# Side-chain swaps in a minibinder against an actinomycete carrier domain

The target was a carrier domain-containing protein from Actinomycetes, possibly one domain of a longer chain. Its binding site was a largely helical surface that mixed nonpolar side chains with serines and acidic residues.

Target sequence: MSADTAELEKLLVEWVERWIEGESDMAIGARTNLSHTGLLDSMAIVGLISYLEEQAGTEFDFATYDPMKGVSIQGLIKHCVG

Starting binder: PSEREKTDIMKLFLADIKRNAAFLRGIIEKRGLDPKDPGLSPENRRITKLHRKHVQWIDRVEEALKKNN

The two are predicted to dock like this:
Amino acid sequence: MSADTAELEKLLVEWVERWIEGESDMAIGARTNLSHTGLLDSMAIVGLISYLEEQAGTEFDFATYDPMKGVSIQGLIKHCVG
Amino acid sequence: PSEREKTDIMKLFLADIKRNAAFLRGIIEKRGLDPKDPGLSPENRRITKLHRKHVQWIDRVEEALKKNN
Repeated sequence: MSADTAELEKLLVEWVERWIEGESDMAIGARTNLSHTGLLDSMAIVGLISYLEEQAGTEFDFATYDPMKGVSIQGLIKHCVG
Repeated sequence: PSEREKTDIMKLFLADIKRNAAFLRGIIEKRGLDPKDPGLSPENRRITKLHRKHVQWIDRVEEALKKNN
């Protein structure tokens, strides 16, 4: 099992870029705090995490994750496959 | 966070995703979208998928809240 963490980061960055297409010129990276930028709401977070689950082949344990603390791509991946 | 704090955070999140699901369901009804229709446009397919994911997440969060009580 290759961790493909770098691949997952790339895929999730691309997902976020598609989500915000045309709304902002903000550069998105794996460490960007997506929840504090005001550009992603809870709807985008559900979409992003669901995409992560599909790509990683695992279920994200949302009962132990606190979306109110802030969200970054790196943090989501670590929680999901970690 | 404490068990009470985790429960409060999950309840707030649950309220948010319930509002999202209602919003998406409204679009689905207004446009008459059938999630099982293979002819849906890419955009309409995305809307129905996102609604389905929200419904699934609502169930998962409600289940988690039962275990914490």

The 69-residue minibinder met this site with two helices. Helix 1 lay against target Ser42, Met43 and Met68, while helix 2 crossed target Val46 and Phe62 and reached Glu53 and Glu54. Each candidate was made from, and compared with, the best design so far, called the template. All structures and binding outcomes here were computed, not measured.

## 1. L50H

Binder Leu50, in helix 2, rested against target Met43. Given L50H, the model expected diminished binding, and the template stayed. No reliable bound arrangement emerged, so the cause was uncertain, but a polar imidazole may have been a poorer neighbour for methionine than leucine was.

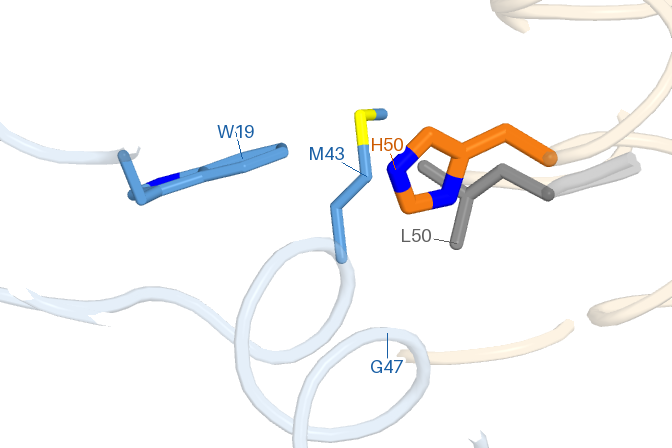
L50H is shown near target Trp19, Met43 and Gly47, with the old side chain gray, the new one orange and target residues blue. In every panel, a dashed line is a polar contact in that particular model; the text follows the consensus of the predictions, so the two can differ.

## 2. R60A

In helix 2, binder Arg60 formed a salt bridge with target Glu53, hydrogen-bonded to the target's Phe60 backbone and lay against its Phe62. With R60A present, the predicted hold stayed about the same, and the swap was not kept.

Alanine only grazed target Phe62, but the binder shifted, bringing its Ile9 to target His36 and its Met10 to target Pro67 and Met68. These contacts may have offset those lost.

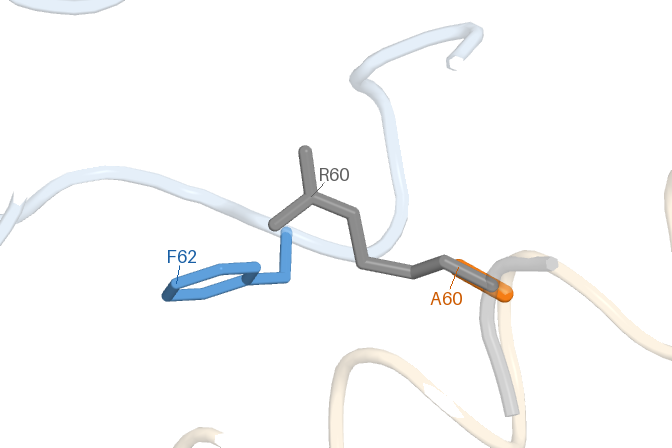
R60A is shown beside target Phe62, with the old binder laid onto the new pose.

## 3. F13M+K49M

Binder Phe13, in helix 1, touched target Ser42, while binder Lys49, in helix 2, paired with target Glu54. The F13M+K49M variant was predicted to bind worse and was set aside. It could not be placed with confidence. Losing the aromatic ring, the positive charge or both could have been responsible.

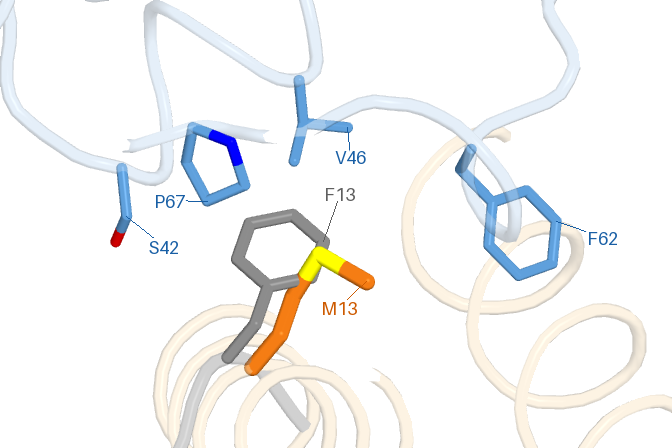
F13M is shown with target Ser42, Val46, Phe62 and Pro67.

## 4. I17L+A64W

Binder Ile17, in helix 1, scarcely reached target Val46, and binder Ala64, late in helix 2, touched target Ala63. The binder was altered by I17L+A64W. Its predicted grip was thereby greatly tightened, and this candidate became the template.

Leu17 met target Ser42, and Trp64 lay against target Pro67 and Met68. The binder also shifted, setting its Lys6, Ile9 and Met10 against target Met68, His36 and Pro67 respectively, while its Lys49 lost a salt bridge and its Leu50 left target Met43. The broad indole plausibly covered nonpolar surface beyond alanine's reach, although neither swap was tested alone.

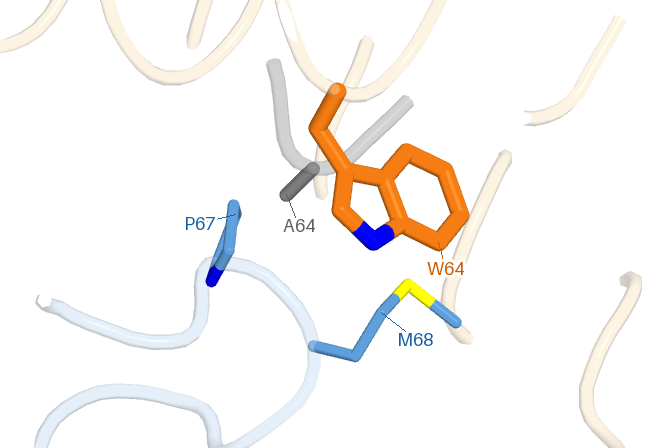
A64W is shown with target Pro67 and Met68, with the old binder laid onto the new pose.

## 5. L50M+H54F

Binder Leu50 now touched target Val46. One turn along, binder His54 nestled against target Ser42, Met43 and Val46, hydrogen-bonding to the serine. Compared with the template, the binder carrying L50M+H54F showed a large loss of predicted affinity and was dropped.

Phe54 kept the same neighbours but could not make the hydrogen bond, and Met50 only skimmed the target. Either loss may have mattered, despite a new hydrogen bond from binder Asp16 to target Ser42.

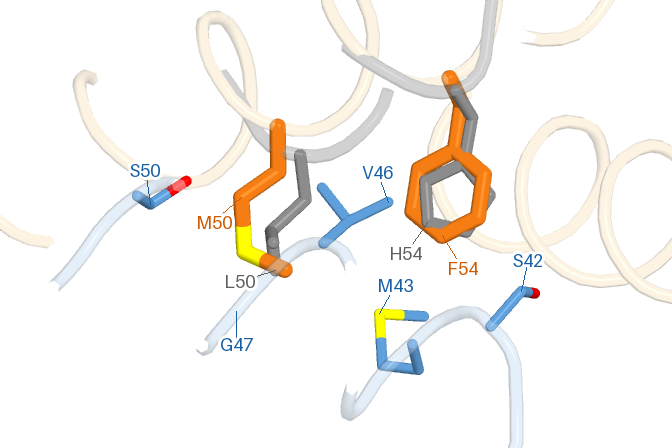
L50M+H54F is shown with target Ser42, Met43, Val46, Gly47 and Ser50.

## 6. N20Q+R60F

Binder Asn20, in helix 1, hydrogen-bonded to target Asp41 and Ser42 and touched Met43. Binder Arg60 now lay along target Phe62, Ala63 and Pro67 and bonded to the Tyr65 backbone. Against the template, N20Q+R60F was modelled as far weaker and was discarded.

No dependable complex was obtained. Glutamine's extra methylene may have misplaced the amide, or the rigid ring may have fitted poorly where arginine could bend.

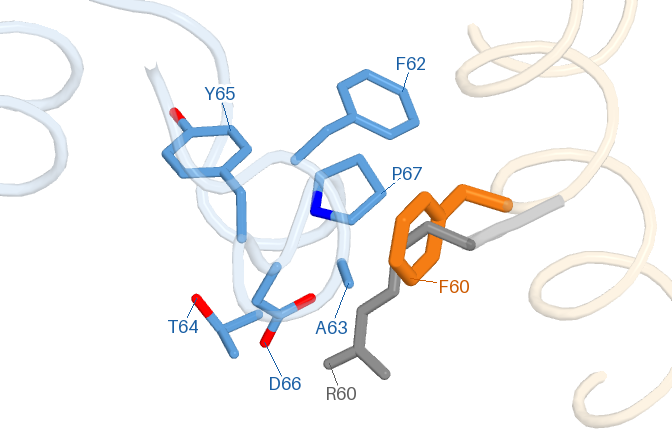
R60F is shown with the target stretch from Phe62 to Pro67.

## 7. F13Y+L50Y

Binder Phe13 contacted target Ser42 and Ile45, and binder Leu50 contacted target Val46. Given F13Y+L50Y, binding was expected to diminish, so the template stood.

Tyr13 hydrogen-bonded to target Ser35 and His36, and Tyr50 met target Val46 and Gly47. However, the ring at position 13 left its former partners, binder Ile9 lost target His36, and binder Trp57 lost target Ile49. The added polar contacts apparently did not repay the lost packing.

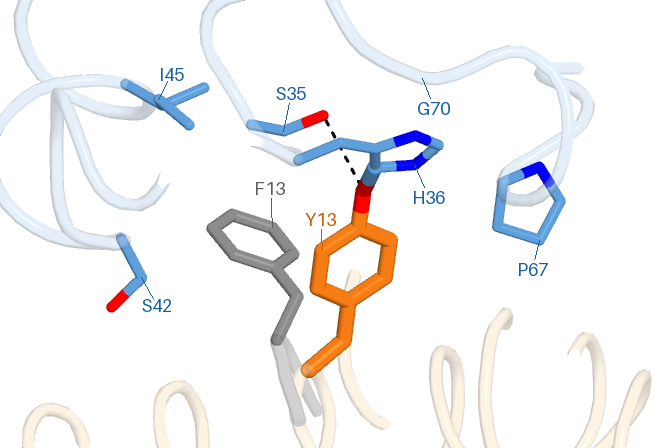
F13Y is shown with target residues including Ser35, His36, Ser42 and Ile45.

## 8. M10I

Binder Met10, in helix 1, leaned on target Pro67 and Met68. With M10I in place, the computed hold was essentially unchanged, and the template kept methionine. Isoleucine reached both partners, although binder Arg60 slipped off target Pro67. Either nonpolar side chain seemed adequate for this patch.

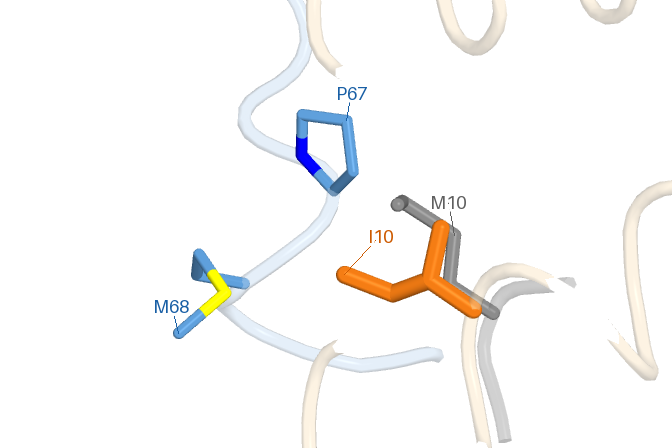
M10I is shown with target Pro67 and Met68.

## 9. K53L

Binder Lys53, in helix 2, stretched across target Val46, Ser50 and Phe62 and formed a salt bridge with target Glu53. The K53L variant was predicted to bind better and became the template.

Leucine retained the packing partners, while binder Lys49 took over the salt bridge and hydrogen-bonded to target Ser50. A hydrocarbon side chain probably suited the valine and phenylalanine better, and the neighbouring lysine may have made the charge dispensable.

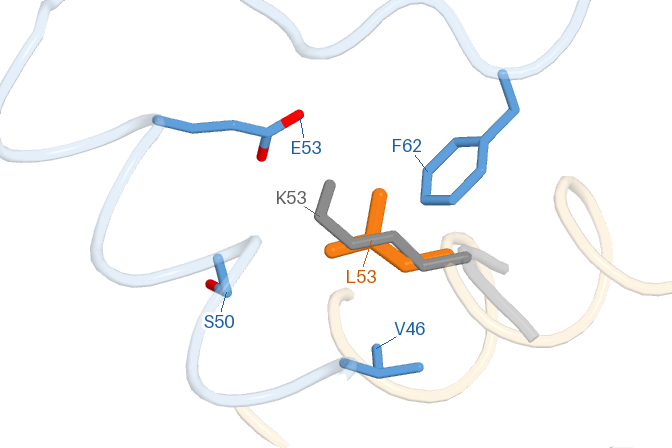
K53L is shown with target Val46, Ser50, Glu53 and Phe62.

## 10. M10V+H54L

Binder Met10 still touched target Pro67 and Met68, and binder His54 bonded to target Ser42 beside Met43 and Val46. The binder was altered by M10V+H54L. Its modelled grip loosened greatly, and neither swap was kept.

The model could not settle on a binding position. Leucine lacked histidine's hydrogen-bonding ring, and valine may have been too short for a place where isoleucine had sufficed.

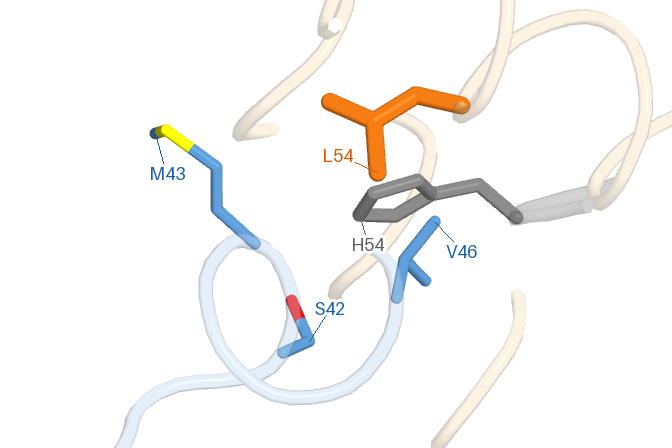
H54L is shown with target Ser42, Met43 and Val46.

## 11. L53P+R60K

Binder Leu53 covered target Val46, Ser50 and Phe62. Binder Arg60 met target Phe62, Ala63, Pro67 and the Tyr65 backbone. Relative to the template, the binder carrying L53P+R60K lost predicted affinity and was set aside.

Pro53 no longer touched target Ser50, and Lys60 turned to target Asp66 and the Ala63 backbone. Proline lacks a backbone amide hydrogen and may have strained helix 2, though the lysine's effect could not be separated.

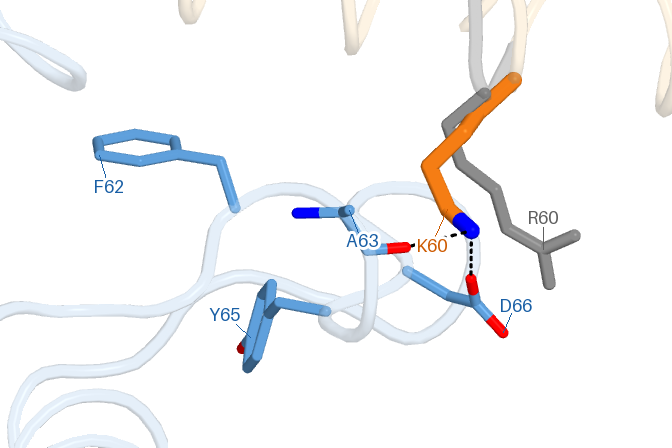
R60K is shown with target Phe62, Ala63, Tyr65 and Asp66, with the old binder laid onto the new pose.

## 12. L50Y+R60V

Binder Leu50 sat on target Val46, and binder Arg60 spanned the target surface between Phe62 and Pro67. Set against the template, L50Y+R60V was computed to bind far more weakly and was dropped.

Tyr50 contacted target Met43, Val46 and Gly47. Val60 kept target Phe62 and Pro67 without the bond to Tyr65, and binder Asp16 lost its backbone bond to target Ser42. The bulky tyrosine may have disturbed nearby contacts, but valine remained a possible cause, since R60A had been tolerated only on an earlier template.

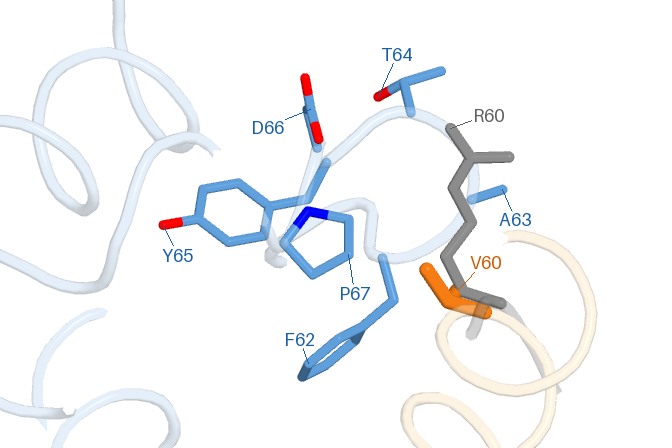
R60V is shown with the target stretch from Phe62 to Pro67.

## 13. N20R+K49F

Binder Asn20 bonded to target Ser42 and touched Met43, while binder Lys49 engaged target Ser50, Glu53 and Glu54. Given N20R+K49F, the model expected sharply diminished binding, and the template remained.

The predicted complex was too uncertain to interpret. Phenylalanine could not have paired with the glutamates, and arginine may have been too long for asparagine's place.

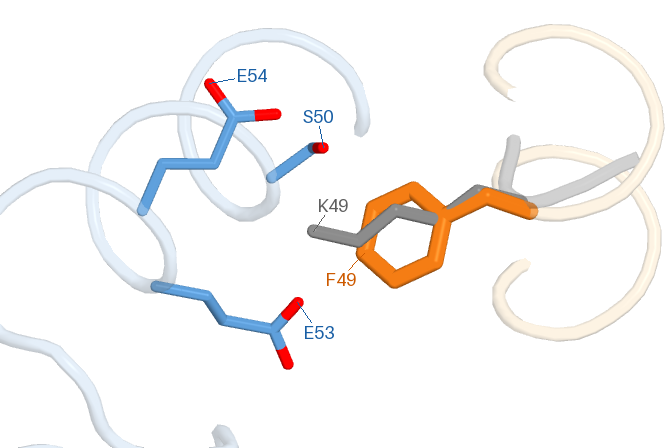
K49F is shown with target Ser50, Glu53 and Glu54, with the variant laid onto the earlier design's pose.

## 14. D16K

Binder Asp16, in helix 1, hydrogen-bonded with target Ser42 and lay against the like-charged target Asp41. Once D16K was present, the predicted hold loosened greatly, and aspartate was retained.

No trustworthy placement was found. Although reversing the charge should have removed a repulsion, lysine's side chain could not accept a hydrogen bond from the serine backbone. The fit of the short carboxylate probably outweighed its electrostatic cost.

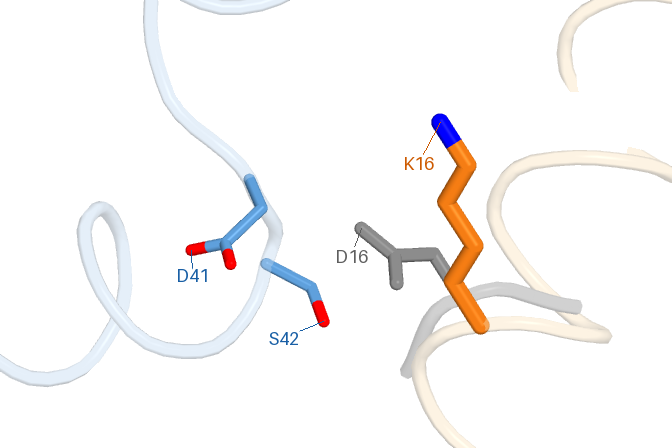
D16K is shown with target Asp41 and Ser42.

## 15. E3R+I9E

In helix 1, binder Glu3 just brushed target Met68, and binder Ile9 rested on target His36. The E3R+I9E variant was predicted to bind better and became the template.

Glu9 stayed against the histidine and added a hydrogen bond to it, whereas Arg3 remained peripheral. Binder Asn20 regained its bond to target Asp41, and binder Lys49 lost target Glu54. The histidine bond offered the likeliest explanation, though the swaps were not separated.

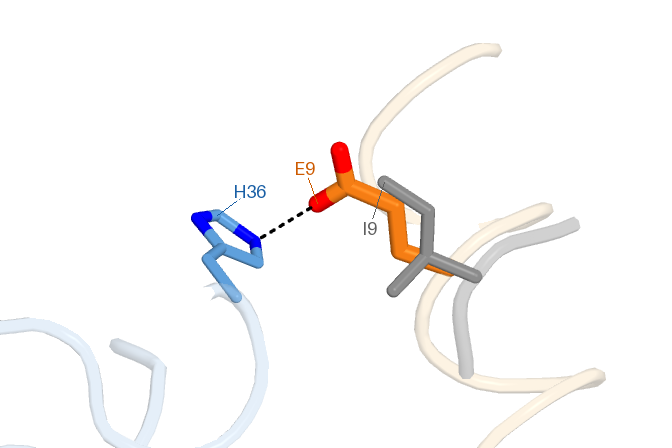
I9E is shown with target His36.

## 16. L53M+H54S

Binder Leu53 lay on target Val46, Ser50 and Phe62, and binder His54 on target Ser42, Met43 and Val46. The binder was altered by L53M+H54S. Its computed grip was thereby loosened, and the candidate was set aside.

Met53 additionally reached target Ile49, but Ser54 made only glancing contact with target Val46. Serine was probably too short to supply either histidine's packing or its hydrogen bond.

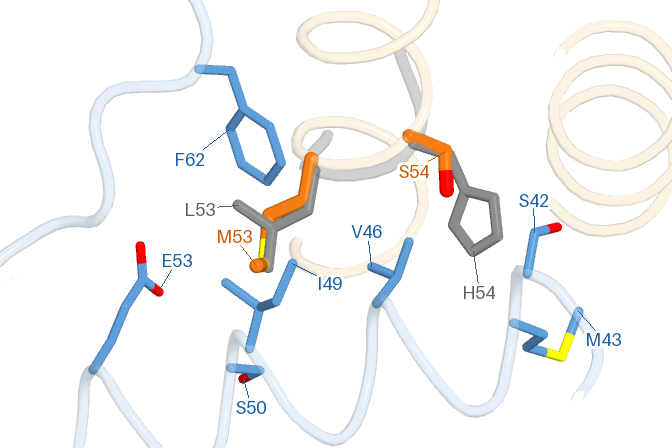
L53M+H54S is shown with target residues including Ser42, Met43, Val46, Ile49 and Phe62.

## 17. F23L+L50Y

Binder Phe23, in helix 1, lightly touched target Met43, and binder Leu50 met target Val46. Compared with the template, the binder carrying F23L+L50Y showed a steep fall in predicted affinity and was discarded.

Leu23 made no lasting contact, while Tyr50 covered target Met43, Val46 and Gly47. Binder Phe13 left target Ile45, and binder Lys49 and Leu53 lost their packing against target Ser50. Tyrosine may have crowded the interface, or Phe23 may have supported the binder's own fold.

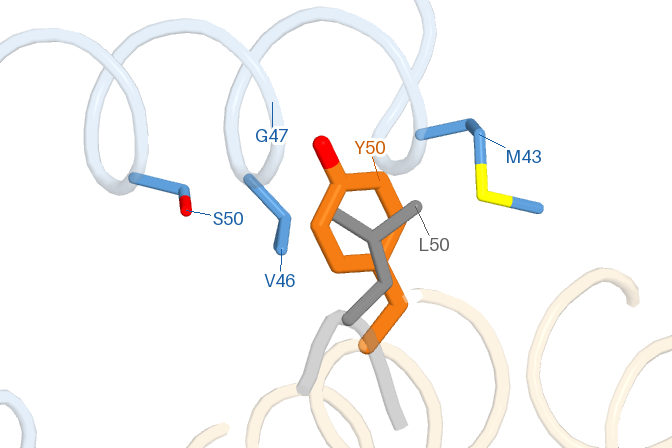
L50Y is shown with target Met43, Val46, Gly47 and Ser50.

## 18. E9V+H54F

Binder Glu9 and His54 hydrogen-bonded to target His36 and Ser42 respectively, and both also contributed packing. Against the template, E9V+H54F was modelled as far weaker and was not kept. Its contacts could not be read reliably, but both swaps removed hydrogen-bonding groups, which plausibly accounted for the decline.

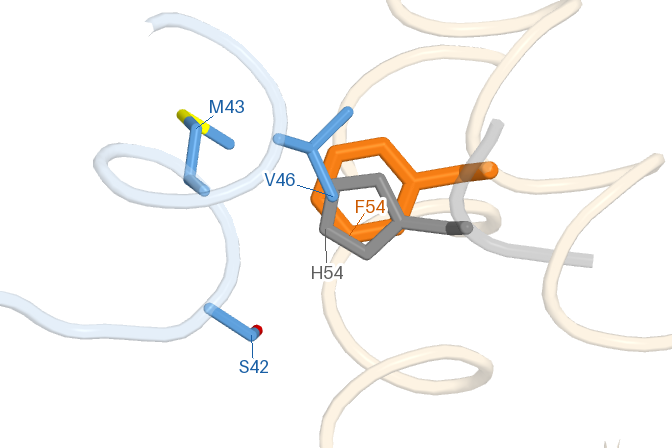
H54F is shown with target Ser42, Met43 and Val46.

## The final design and the target's preferences

The best design was candidate 15, which carried E3R+I9E+I17L+K53L+A64W. Its interface was modelled with confidence, and it was predicted to bind far better than the starting binder.

Final binder: PSRREKTDEMKLFLADLKRNAAFLRGIIEKRGLDPKDPGLSPENRRITKLHRLHVQWIDRVEEWLKKNN

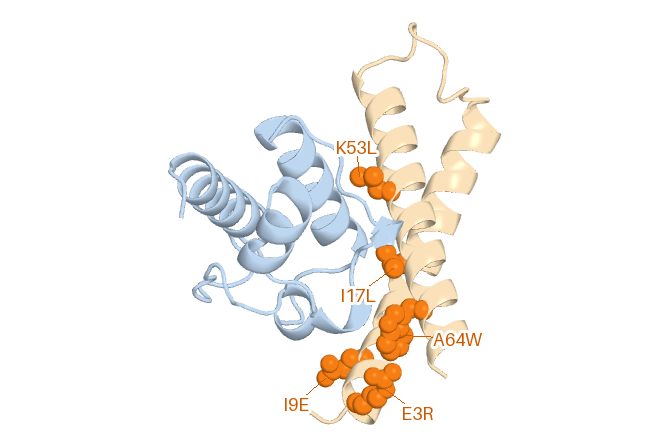
The whole final complex is shown with the target pale blue, the binder pale orange and the side chains that differ from the start as orange spheres.

The predictions favored a nonpolar face on binder helix 2. Leu53 covered target Val46 and Phe62, and Trp57, which was never varied, reached target Ile45, Val46, Ile49, Phe62 and Val71. A large aromatic at binder position 64, favored together with Leu17, covered target Pro67 and Met68. Methionine and isoleucine served about equally at position 10.

Around this face, the predictions favored closely fitted polar groups: binder Asp16, Asn20 and His54 around target Ser42, binder Glu9 at target His36, and binder Lys49 at target Ser50 and Glu53. Of these, only Asp16 was tested alone, although every candidate that replaced His54 or Asn20 fared worse. Binder Arg60 was dispensable at the start, but later paired swaps that removed it all lowered predicted binding.

The clearest choices to avoid were lysine at binder position 16 and histidine at 50. Paired swaps also cast doubt on tyrosine at 50, proline at 53 and replacements for Phe13. Overall, the predictions favored added contacts that left the hydrogen bonds around target Ser42 and the central nonpolar packing in place.